Reshaping a nanobody against a bacterial transglycosylase

The starting design is a 113-residue nanobody whose three binding loops, the CDRs, rest against helices of a bacterial transglycosylase. All structures and binding effects here are computed, not measured.

Target: MQIFGMRKKGKPIIKCDKCNRIINKEKPKWKKVGDIEYYYLKCPRCKAVYTISATDTALRQDIKRFEEMTAKAQGRKPTEKEIQEAQELLQANVARNREIKAQYPLEIKP

Starting nanobody: QVQLQESGGGLVQAGGSLRLSCAASGNILSIYLIGWYRQAPGKEREFVAAIYFSGSTNYADSVKGRFTISRDNAKNTVYLQMNSLKPEDTAVYYCASWLGGYWGQGTQVTVSS

Predicted complex (target, then binder):
Amino acid sequence: MQIFGMRKKGKPIIKCDKCNRIINKEKPKWKKVGDIEYYYLKCPRCKAVYTISATDTALRQDIKRFEEMTAKAQGRKPTEKEIQEAQELLQANVARNREIKAQYPLEIKP
Amino acid sequence: QVQLQESGGGLVQAGGSLRLSCAASGNILSIYLIGWYRQAPGKEREFVAAIYFSGSTNYADSVKGRFTISRDNAKNTVYLQMNSLKPEDTAVYYCASWLGGYWGQGTQVTVSS
Repeated sequence: MQIFGMRKKGKPIIKCDKCNRIINKEKPKWKKVGDIEYYYLKCPRCKAVYTISATDTALRQDIKRFEEMTAKAQGRKPTEKEIQEAQELLQANVARNREIKAQYPLEIKP
Repeated sequence: QVQLQESGGGLVQAGGSLRLSCAASGNILSIYLIGWYRQAPGKEREFVAAIYFSGSTNYADSVKGRFTISRDNAKNTVYLQMNSLKPEDTAVYYCASWLGGYWGQGTQVTVSS
């Protein structure tokens, strides 16, 4: 899925990578397969599936830990240590999500 | 690079509603946690609401039950629905990337009595 800005008013355009159909009006869908929860888009024309996120229980727990860590500082300026720790945890969570998406690709039949 | 663009501000009567939008672009680390902050004249900037990429939300006590933050991760847009507006809500509202330290230019919200 790709986004490029070619509008006078700055709205992004989202195109299906396979058939180039503009899919800006599509709403994300949710599905759970075993322990993995998927959030994805489906092209209405060619039925290509684009996974936005894929999470297992361990990753969902680490996402909650990140949220708890950052919530403590939302009413004040966070320290540099707090920002660094939050960034490191988020980087690990993003990497884990990428690994899960690669290892357990979502298949949706037409 | 992170880009944040607010829209939807304006003038509204007390009791009315407005919906603010924040179009965000950048790497996932910079846009994962997006917040709305506001600053009234002569006052410090204060937290309003925040939303994570996961959909989890936090609200300041002064807006709970009246404001709703939401996001569309496929479009990387964050919304702030403001209902039951009061004159005390008058401020410049900023969309911000918490981890990236980036702020939008702000959008004026004015609530008349």

Numbering runs sequentially along each chain, without an antibody scheme. In CDR1, L29, Y32 and L33 cover the target's F66, T70, L90 and Q91. In CDR2, Y52, S54, S56 and N58 make hydrogen bonds around the target's E67 and Q74. In CDR3, W98 and L99 lie against the target's F66, T70, P78 and A86. Each mutant alters the running best, initially this design.

Q: Could A50N with W98R boost binding to the target?

A: No, predicted binding falls sharply. The binder's A50 only grazes the target's Q74, while W98 rests on the target's T70 and P78. Arginine puts a charge where a broad ring lay, which may be costly, but the mutant has no reliable pose to confirm this.

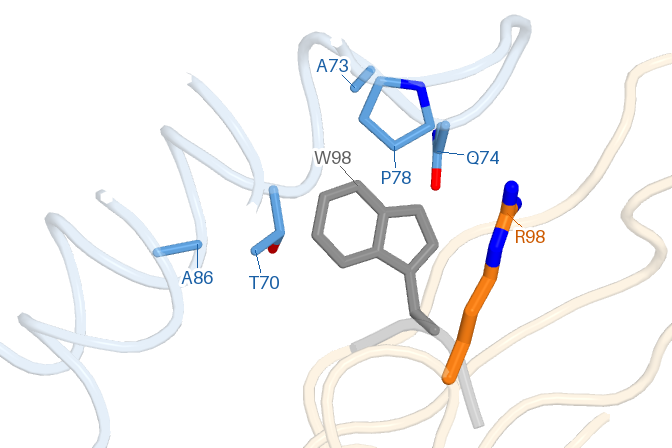
W98R near the target's T70 and P78, with the old side chain gray, the new one orange and target residues blue. Throughout, dashed lines are the polar contacts of just the one model drawn; the description keeps to bonds found in a majority of the models.

Q: Would L29F with W98L strengthen the nanobody's grip?

A: No, the predicted grip weakens. The binder's L29, against the target's L90 and Q91, grows into a ring, while W98 shrinks. Both sites stay hydrophobic, and with the pose uncertain, contacts do not explain the loss.

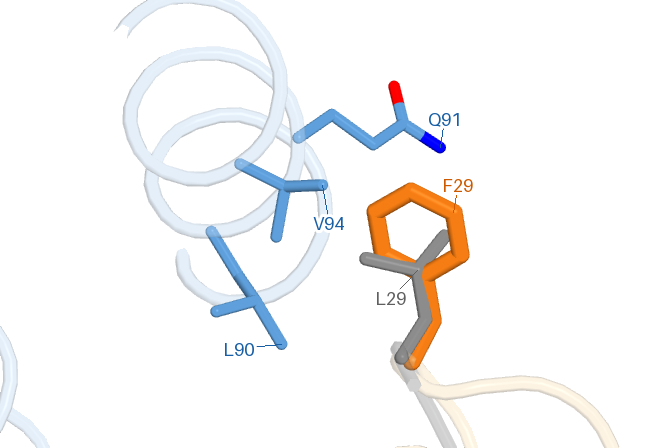
L29F beside the target's L90, Q91 and V94.

Q: Would swapping the running best for the L33N, G100V mutant improve our hit?

A: Yes, it is a predicted improvement and becomes the running best. The binder's G100 has no lasting contact, whereas valine reaches the target's F66, A86, Q87 and L90, plausibly burying a mostly hydrophobic patch. N33 keeps leucine's contact with the target's T70 and adds E67, polar neighbours that suit an amide. The pose shifts, moving the binder's L29 toward the target's N93 and V94. Neither substitution can be credited alone.

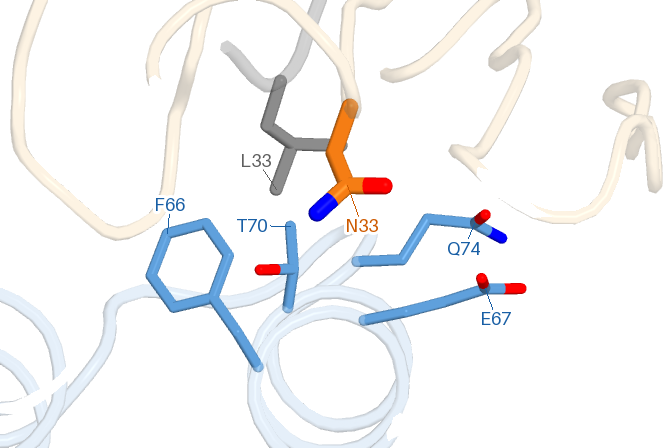
L33N among the target's F66, E67, T70 and Q74.

Q: Could N33R with N58T raise affinity?

A: No, it likely drops steeply. The binder's N33 sits against the target's E67 and T70, and N58 against Q74. Arginine might pair with that glutamate, but could be too long for the space. No dependable pose emerges.

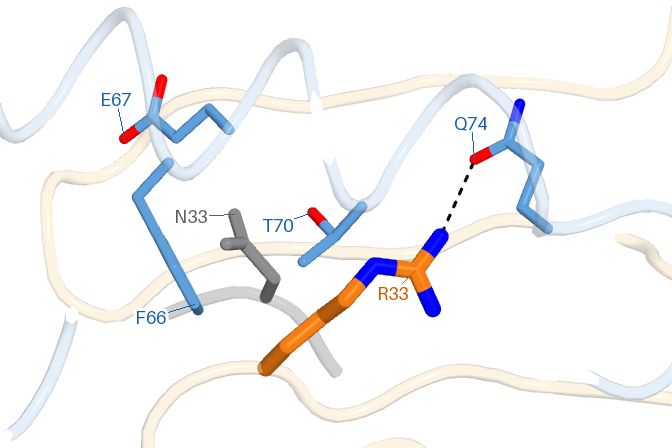
N33R near the target's E67 and T70.

Q: Would G26A, N58R and V100W tighten the hold?

A: No, the modelled hold is far weaker. The binder's G26 has no regular contact, N58 meets the target's Q74, and V100 covers the patch at the target's F66 and L90. Tryptophan may overfill that site, though all three residues grow and the pose is unresolved.

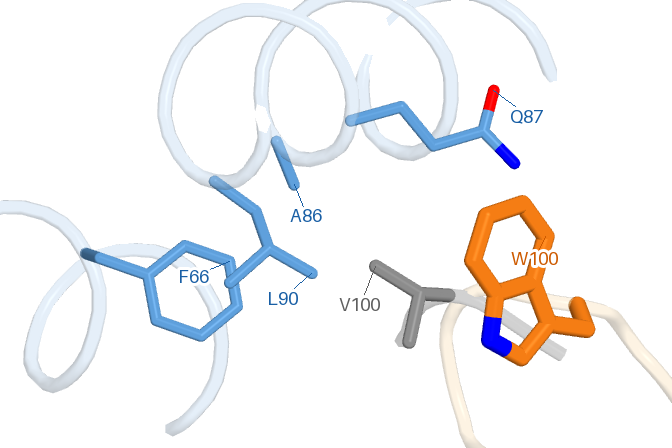
V100W with the target's F66, A86, Q87 and L90.

Q: Would the S30I, Y32I, Y52A mutant make a better hit?

A: No, it is a large predicted setback. Losing the binder's Y52 removes a hydrogen bond to the target's Q74 and packing on T70 and A71, a plausible cause; alanine touches only E67. In a shifted pose, the binder's residue 32 trades the target's I63 for F66 and L90, while residue 30 stays marginal.

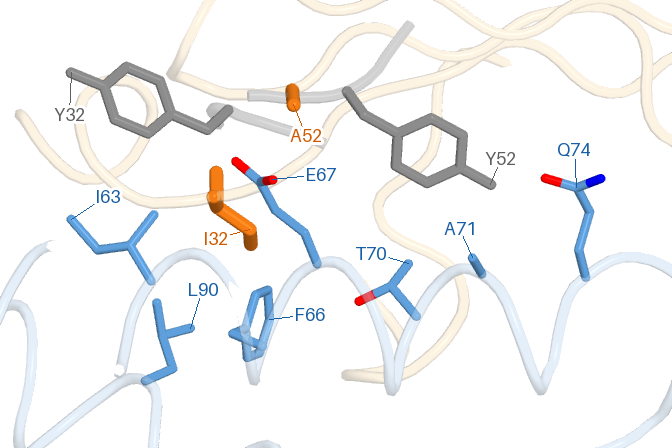
Y52A and Y32I with the target's I63, F66, E67, T70, Q74 and L90.

Q: Could Y32H, Y52S and W98Q boost binding?

A: No, binding is expected to be much poorer. The binder's H32 keeps the target's I63 and adds F66 and E67, but S52 keeps none of tyrosine's contacts. Q98 exchanges tryptophan's contacts with the target's T70, A73 and Q74 for a hydrogen bond to the R76 backbone. The new contacts apparently cannot make up for the lost packing.

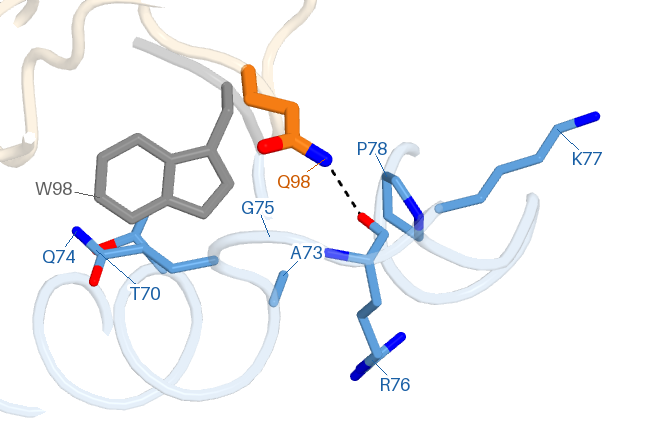
W98Q near the target's T70, A73, Q74 and R76.

Q: Would Y32P with N33G strengthen the grip?

A: No, the predicted grip weakens greatly, and no clear pose remains. The substitutions remove binder side chains that meet the target's I63, E67 and T70. Rigid proline beside flexible glycine may also reshape CDR1.

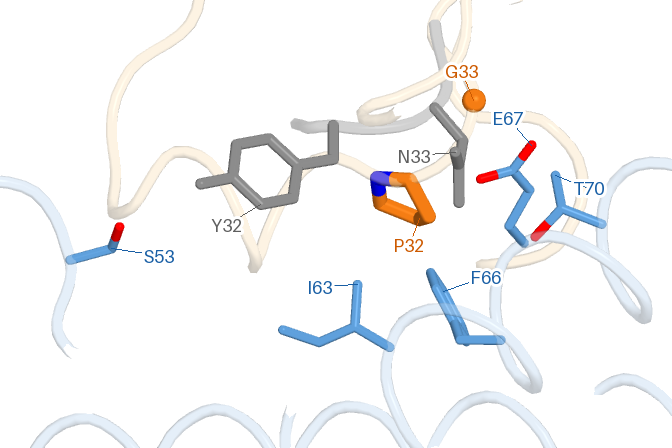
Y32P and N33G, overlaid on the earlier pose, near the target's I63, E67 and T70.

Q: Would switching to I28P, F53L and V100P improve the hit?

A: No, the prediction is a major setback. The binder's I28 touches the target's I52, its F53 the target's I63, and its V100 the patch around the target's L90. Either proline could distort its loop, but without a trustworthy pose the cause stays open.

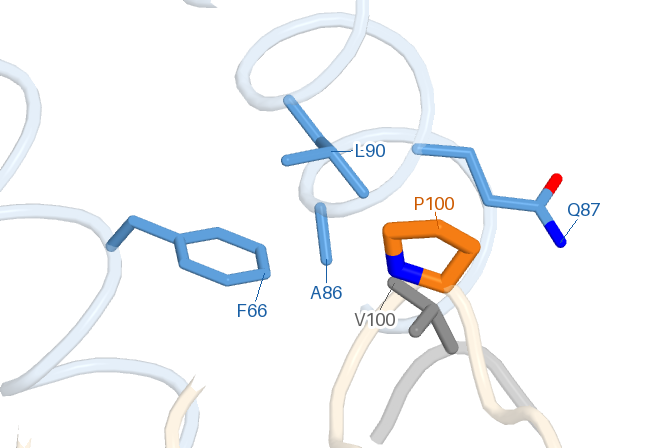
V100P, overlaid on the earlier pose, with the target's F66, A86, Q87 and L90.

Q: Could L29Q, S30V and L99K increase affinity?

A: No, it likely falls a long way, with no settled pose. The binder's L99 nestles among the target's M69, T70, P78, E82 and A86, largely uncharged surroundings that probably disfavor lysine despite the glutamate. L29Q puts a polar group where leucine meets the target's N93, V94 and N97, while S30 has little contact to lose.

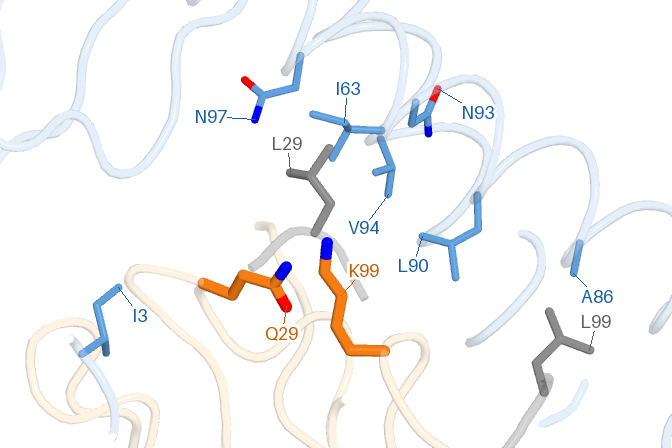
L99K and L29Q, overlaid on the earlier pose, near the target's A86, L90, N93 and V94.

Q: Would L29T, F53I and L99R firm up the grip?

A: No, the computed grip is far weaker. The binder again loses both leucines, with a charge at 99, and also the ring lying on the target's I63. Lost hydrophobic packing is a reasonable guess, since the mutant cannot be placed reliably.

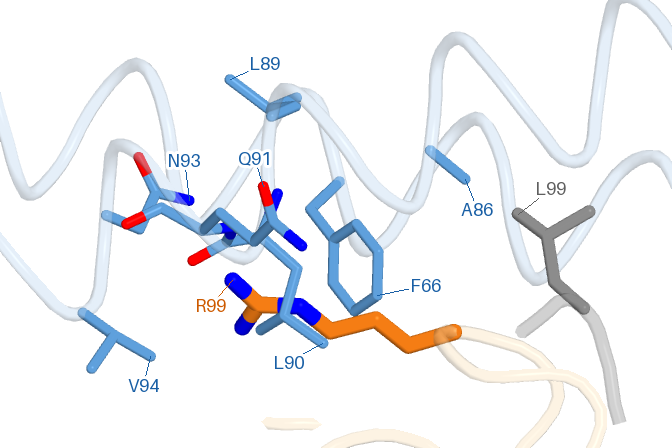
L99R, overlaid on the earlier pose, near the target's F66, A86 and L90.

Q: Would the S30T, F53I, L99A mutant improve on the running best?

A: No, it is predicted to be much worse, and its pose is uncertain. Alanine at binder position 99 adds no charge but probably leaves a gap by the target's M69 and P78. The ring at binder position 53 also goes, while S30T alters a peripheral site.

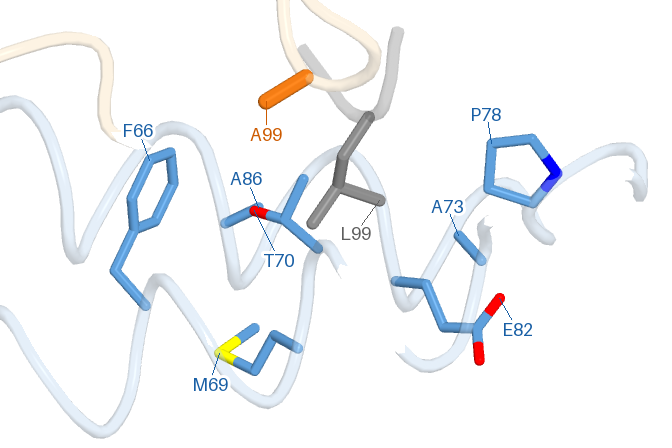
L99A, overlaid on the earlier pose, among the target's M69, T70, P78 and A86.

Q: Could N33V, Y52H and S54K enhance binding?

A: No, they likely reduce it severely. All three original binder residues contact the target's E67, with S54 bonding to it through both backbone and side chain. Lysine's charge is complementary, but it may not replace that close fit, and histidine lacks tyrosine's reach toward the target's Q74. No convincing pose appears.

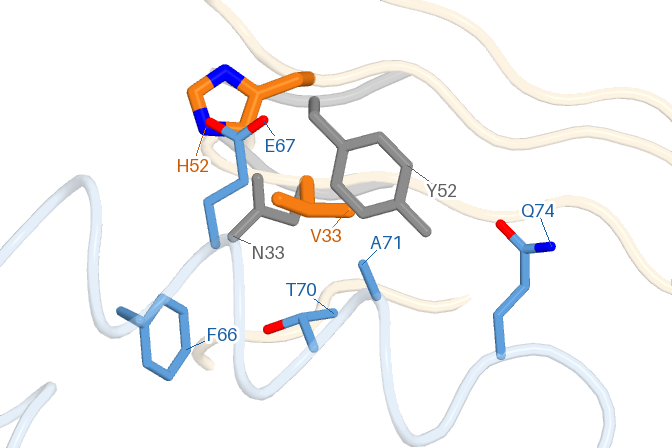
Y52H and N33V, overlaid on the earlier pose, near the target's E67, T70 and Q74.

Q: Would Y52F with F53L strengthen the hold?

A: No, the predicted hold weakens greatly. The binder's F52 still packs on the target's E67, T70 and A71, and its L53 still meets the target's I63. The clearest loss is tyrosine's hydrogen bond to the target's Q74. This suggests the hydroxyl matters, although the smaller residue at 53 may contribute.

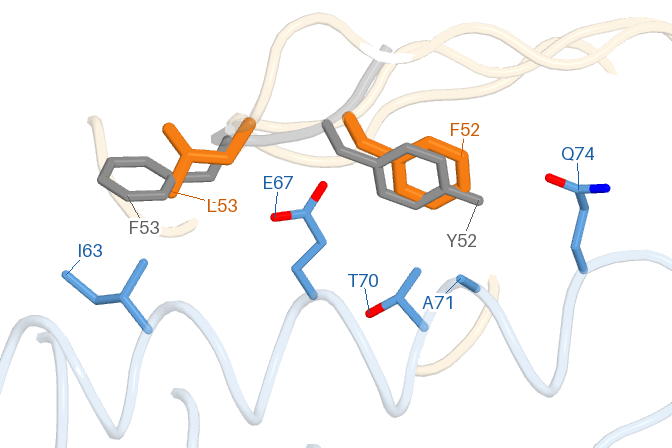
Y52F and F53L with the target's I63, E67, T70, A71 and Q74.

Q: Would adopting I28L, L29N and W98Y improve the hit?

A: No, it is a large computed setback. I28L is a conservative change beside the target's I52, and W98Y keeps a ring where the binder meets the target's T70. L29N replaces hydrophobic packing near the target's V94 with a short amide, making it a suspect, but no firm pose supports that.

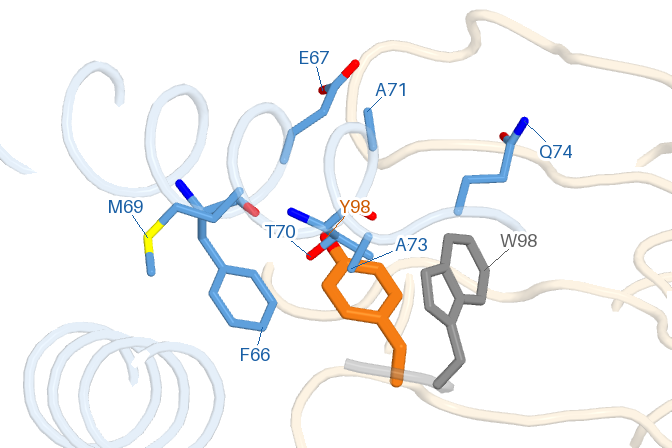
W98Y, overlaid on the earlier pose, near the target's T70, A73 and Q74.

Q: Could N58Y with L99T boost affinity?

A: No, predicted affinity plunges, and the pose is undefined. Tyrosine adds bulk where the binder's N58 meets the target's Q74. Threonine, shorter and more polar than the binder's L99, probably fills its pocket poorly.

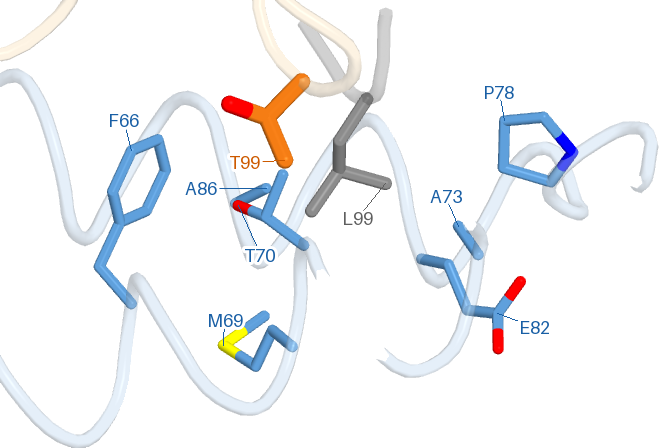
L99T, overlaid on the earlier pose, near the target's M69, P78 and A86.

Q: Would S54T with L99T tighten the grip?

A: No, the expected grip is much weaker, again without a credible pose. S54T keeps the hydroxyl that bonds to the target's E67 but adds a methyl group. A second loss involving L99T points toward the binder's leucine, without isolating it.

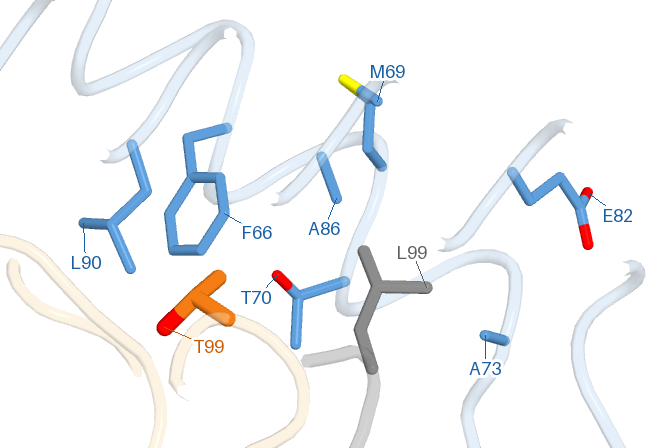
L99T, overlaid on the earlier pose, near the target's M69, E82 and A86.

Q: Would the S30D, Y32Q, W98L mutant give us a better hit?

A: Yes, it is a predicted improvement and becomes the running best. The binder's residue 32 leaves the target's I63 to pack on F66 and hydrogen-bond to N93, a good use of glutamine's amide. D30 remains peripheral, and L98 keeps only the target's T70. The binder's N27 and N33 gain hydrogen bonds, which may offset the lost packing. W98L was also in an earlier, weaker mutant, so it may be merely tolerated here.

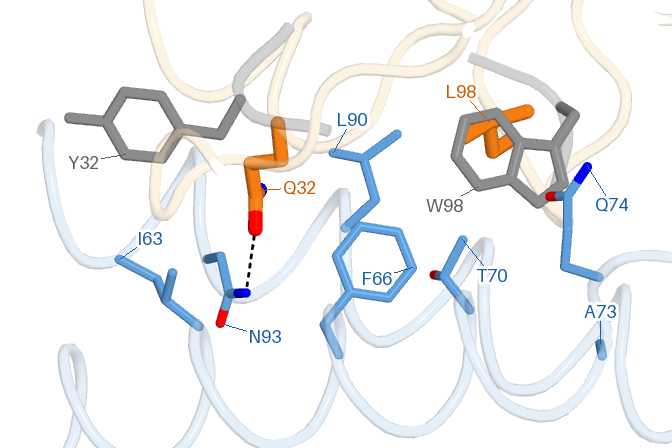
W98L and Y32Q with the target's F66, T70, L90 and N93.

Q: Could I28P, L29F and F53W boost binding?

A: Yes, binding likely rises, and all three are kept. The binder's W53 extends beyond the target's I63 to Y39 and I52. Its P28 adds the target's F4 to I52, and its F29 gains the target's S53 while giving up L59 and V94. The larger rings plausibly bridge the target's helices and strands. I28P and L29F each appeared in weaker mutants, so context seems to matter.

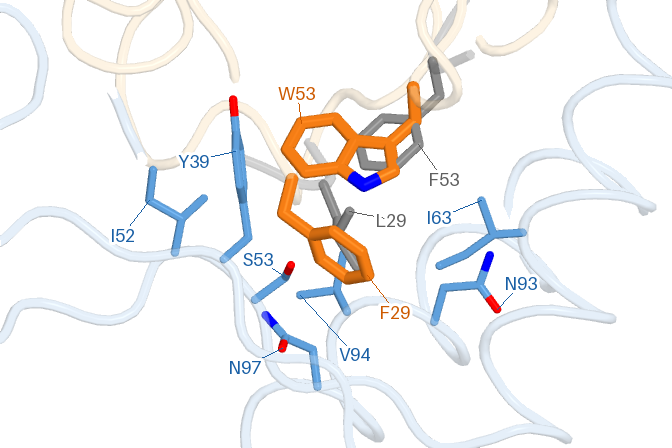
L29F and F53W with the target's Y39, I52, S53, I63, N93 and N97.

This mutant is the overall best, with a confidently modelled interface and far better predicted binding than the start. It carries I28P, L29F, S30D, Y32Q, L33N, F53W, W98L and G100V.

Final nanobody: QVQLQESGGGLVQAGGSLRLSCAASGNPFDIQNIGWYRQAPGKEREFVAAIYWSGSTNYADSVKGRFTISRDNAKNTVYLQMNSLKPEDTAVYYCASLLVGYWGQGTQVTVSS

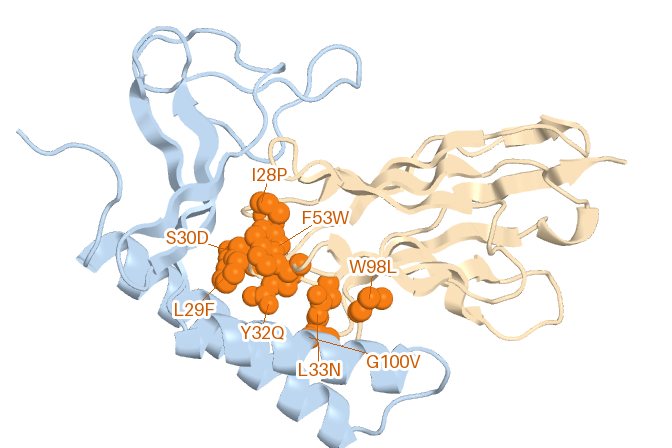
The final complex, with the target pale blue, the binder pale orange and side chains that differ from the start as orange spheres.

The predictions favor hydrophobic anchors in CDR3: leucine at binder position 99, among the target's M69, P78 and A86, and valine at 100, against the target's F66 and L90. Leucine suffices at 98 in this setting. They also favor large rings at binder positions 29 and 53, around the target's I63, with proline at 28 against the target's F4 and I52.

Polar partners complete the modelled interface. The binder's Y52 bonds to the target's Q74, S54 to E67, N33 to T70 and Q32 to N93, while its D30 forms a salt bridge with the target's R98.

The predictions argue against replacing the binder's Y52 or S54, charging or shortening L99, making position 29 polar, shrinking 53, or placing tryptophan or proline at 100. Every mutant combines substitutions, so these preferences are inferred from combinations.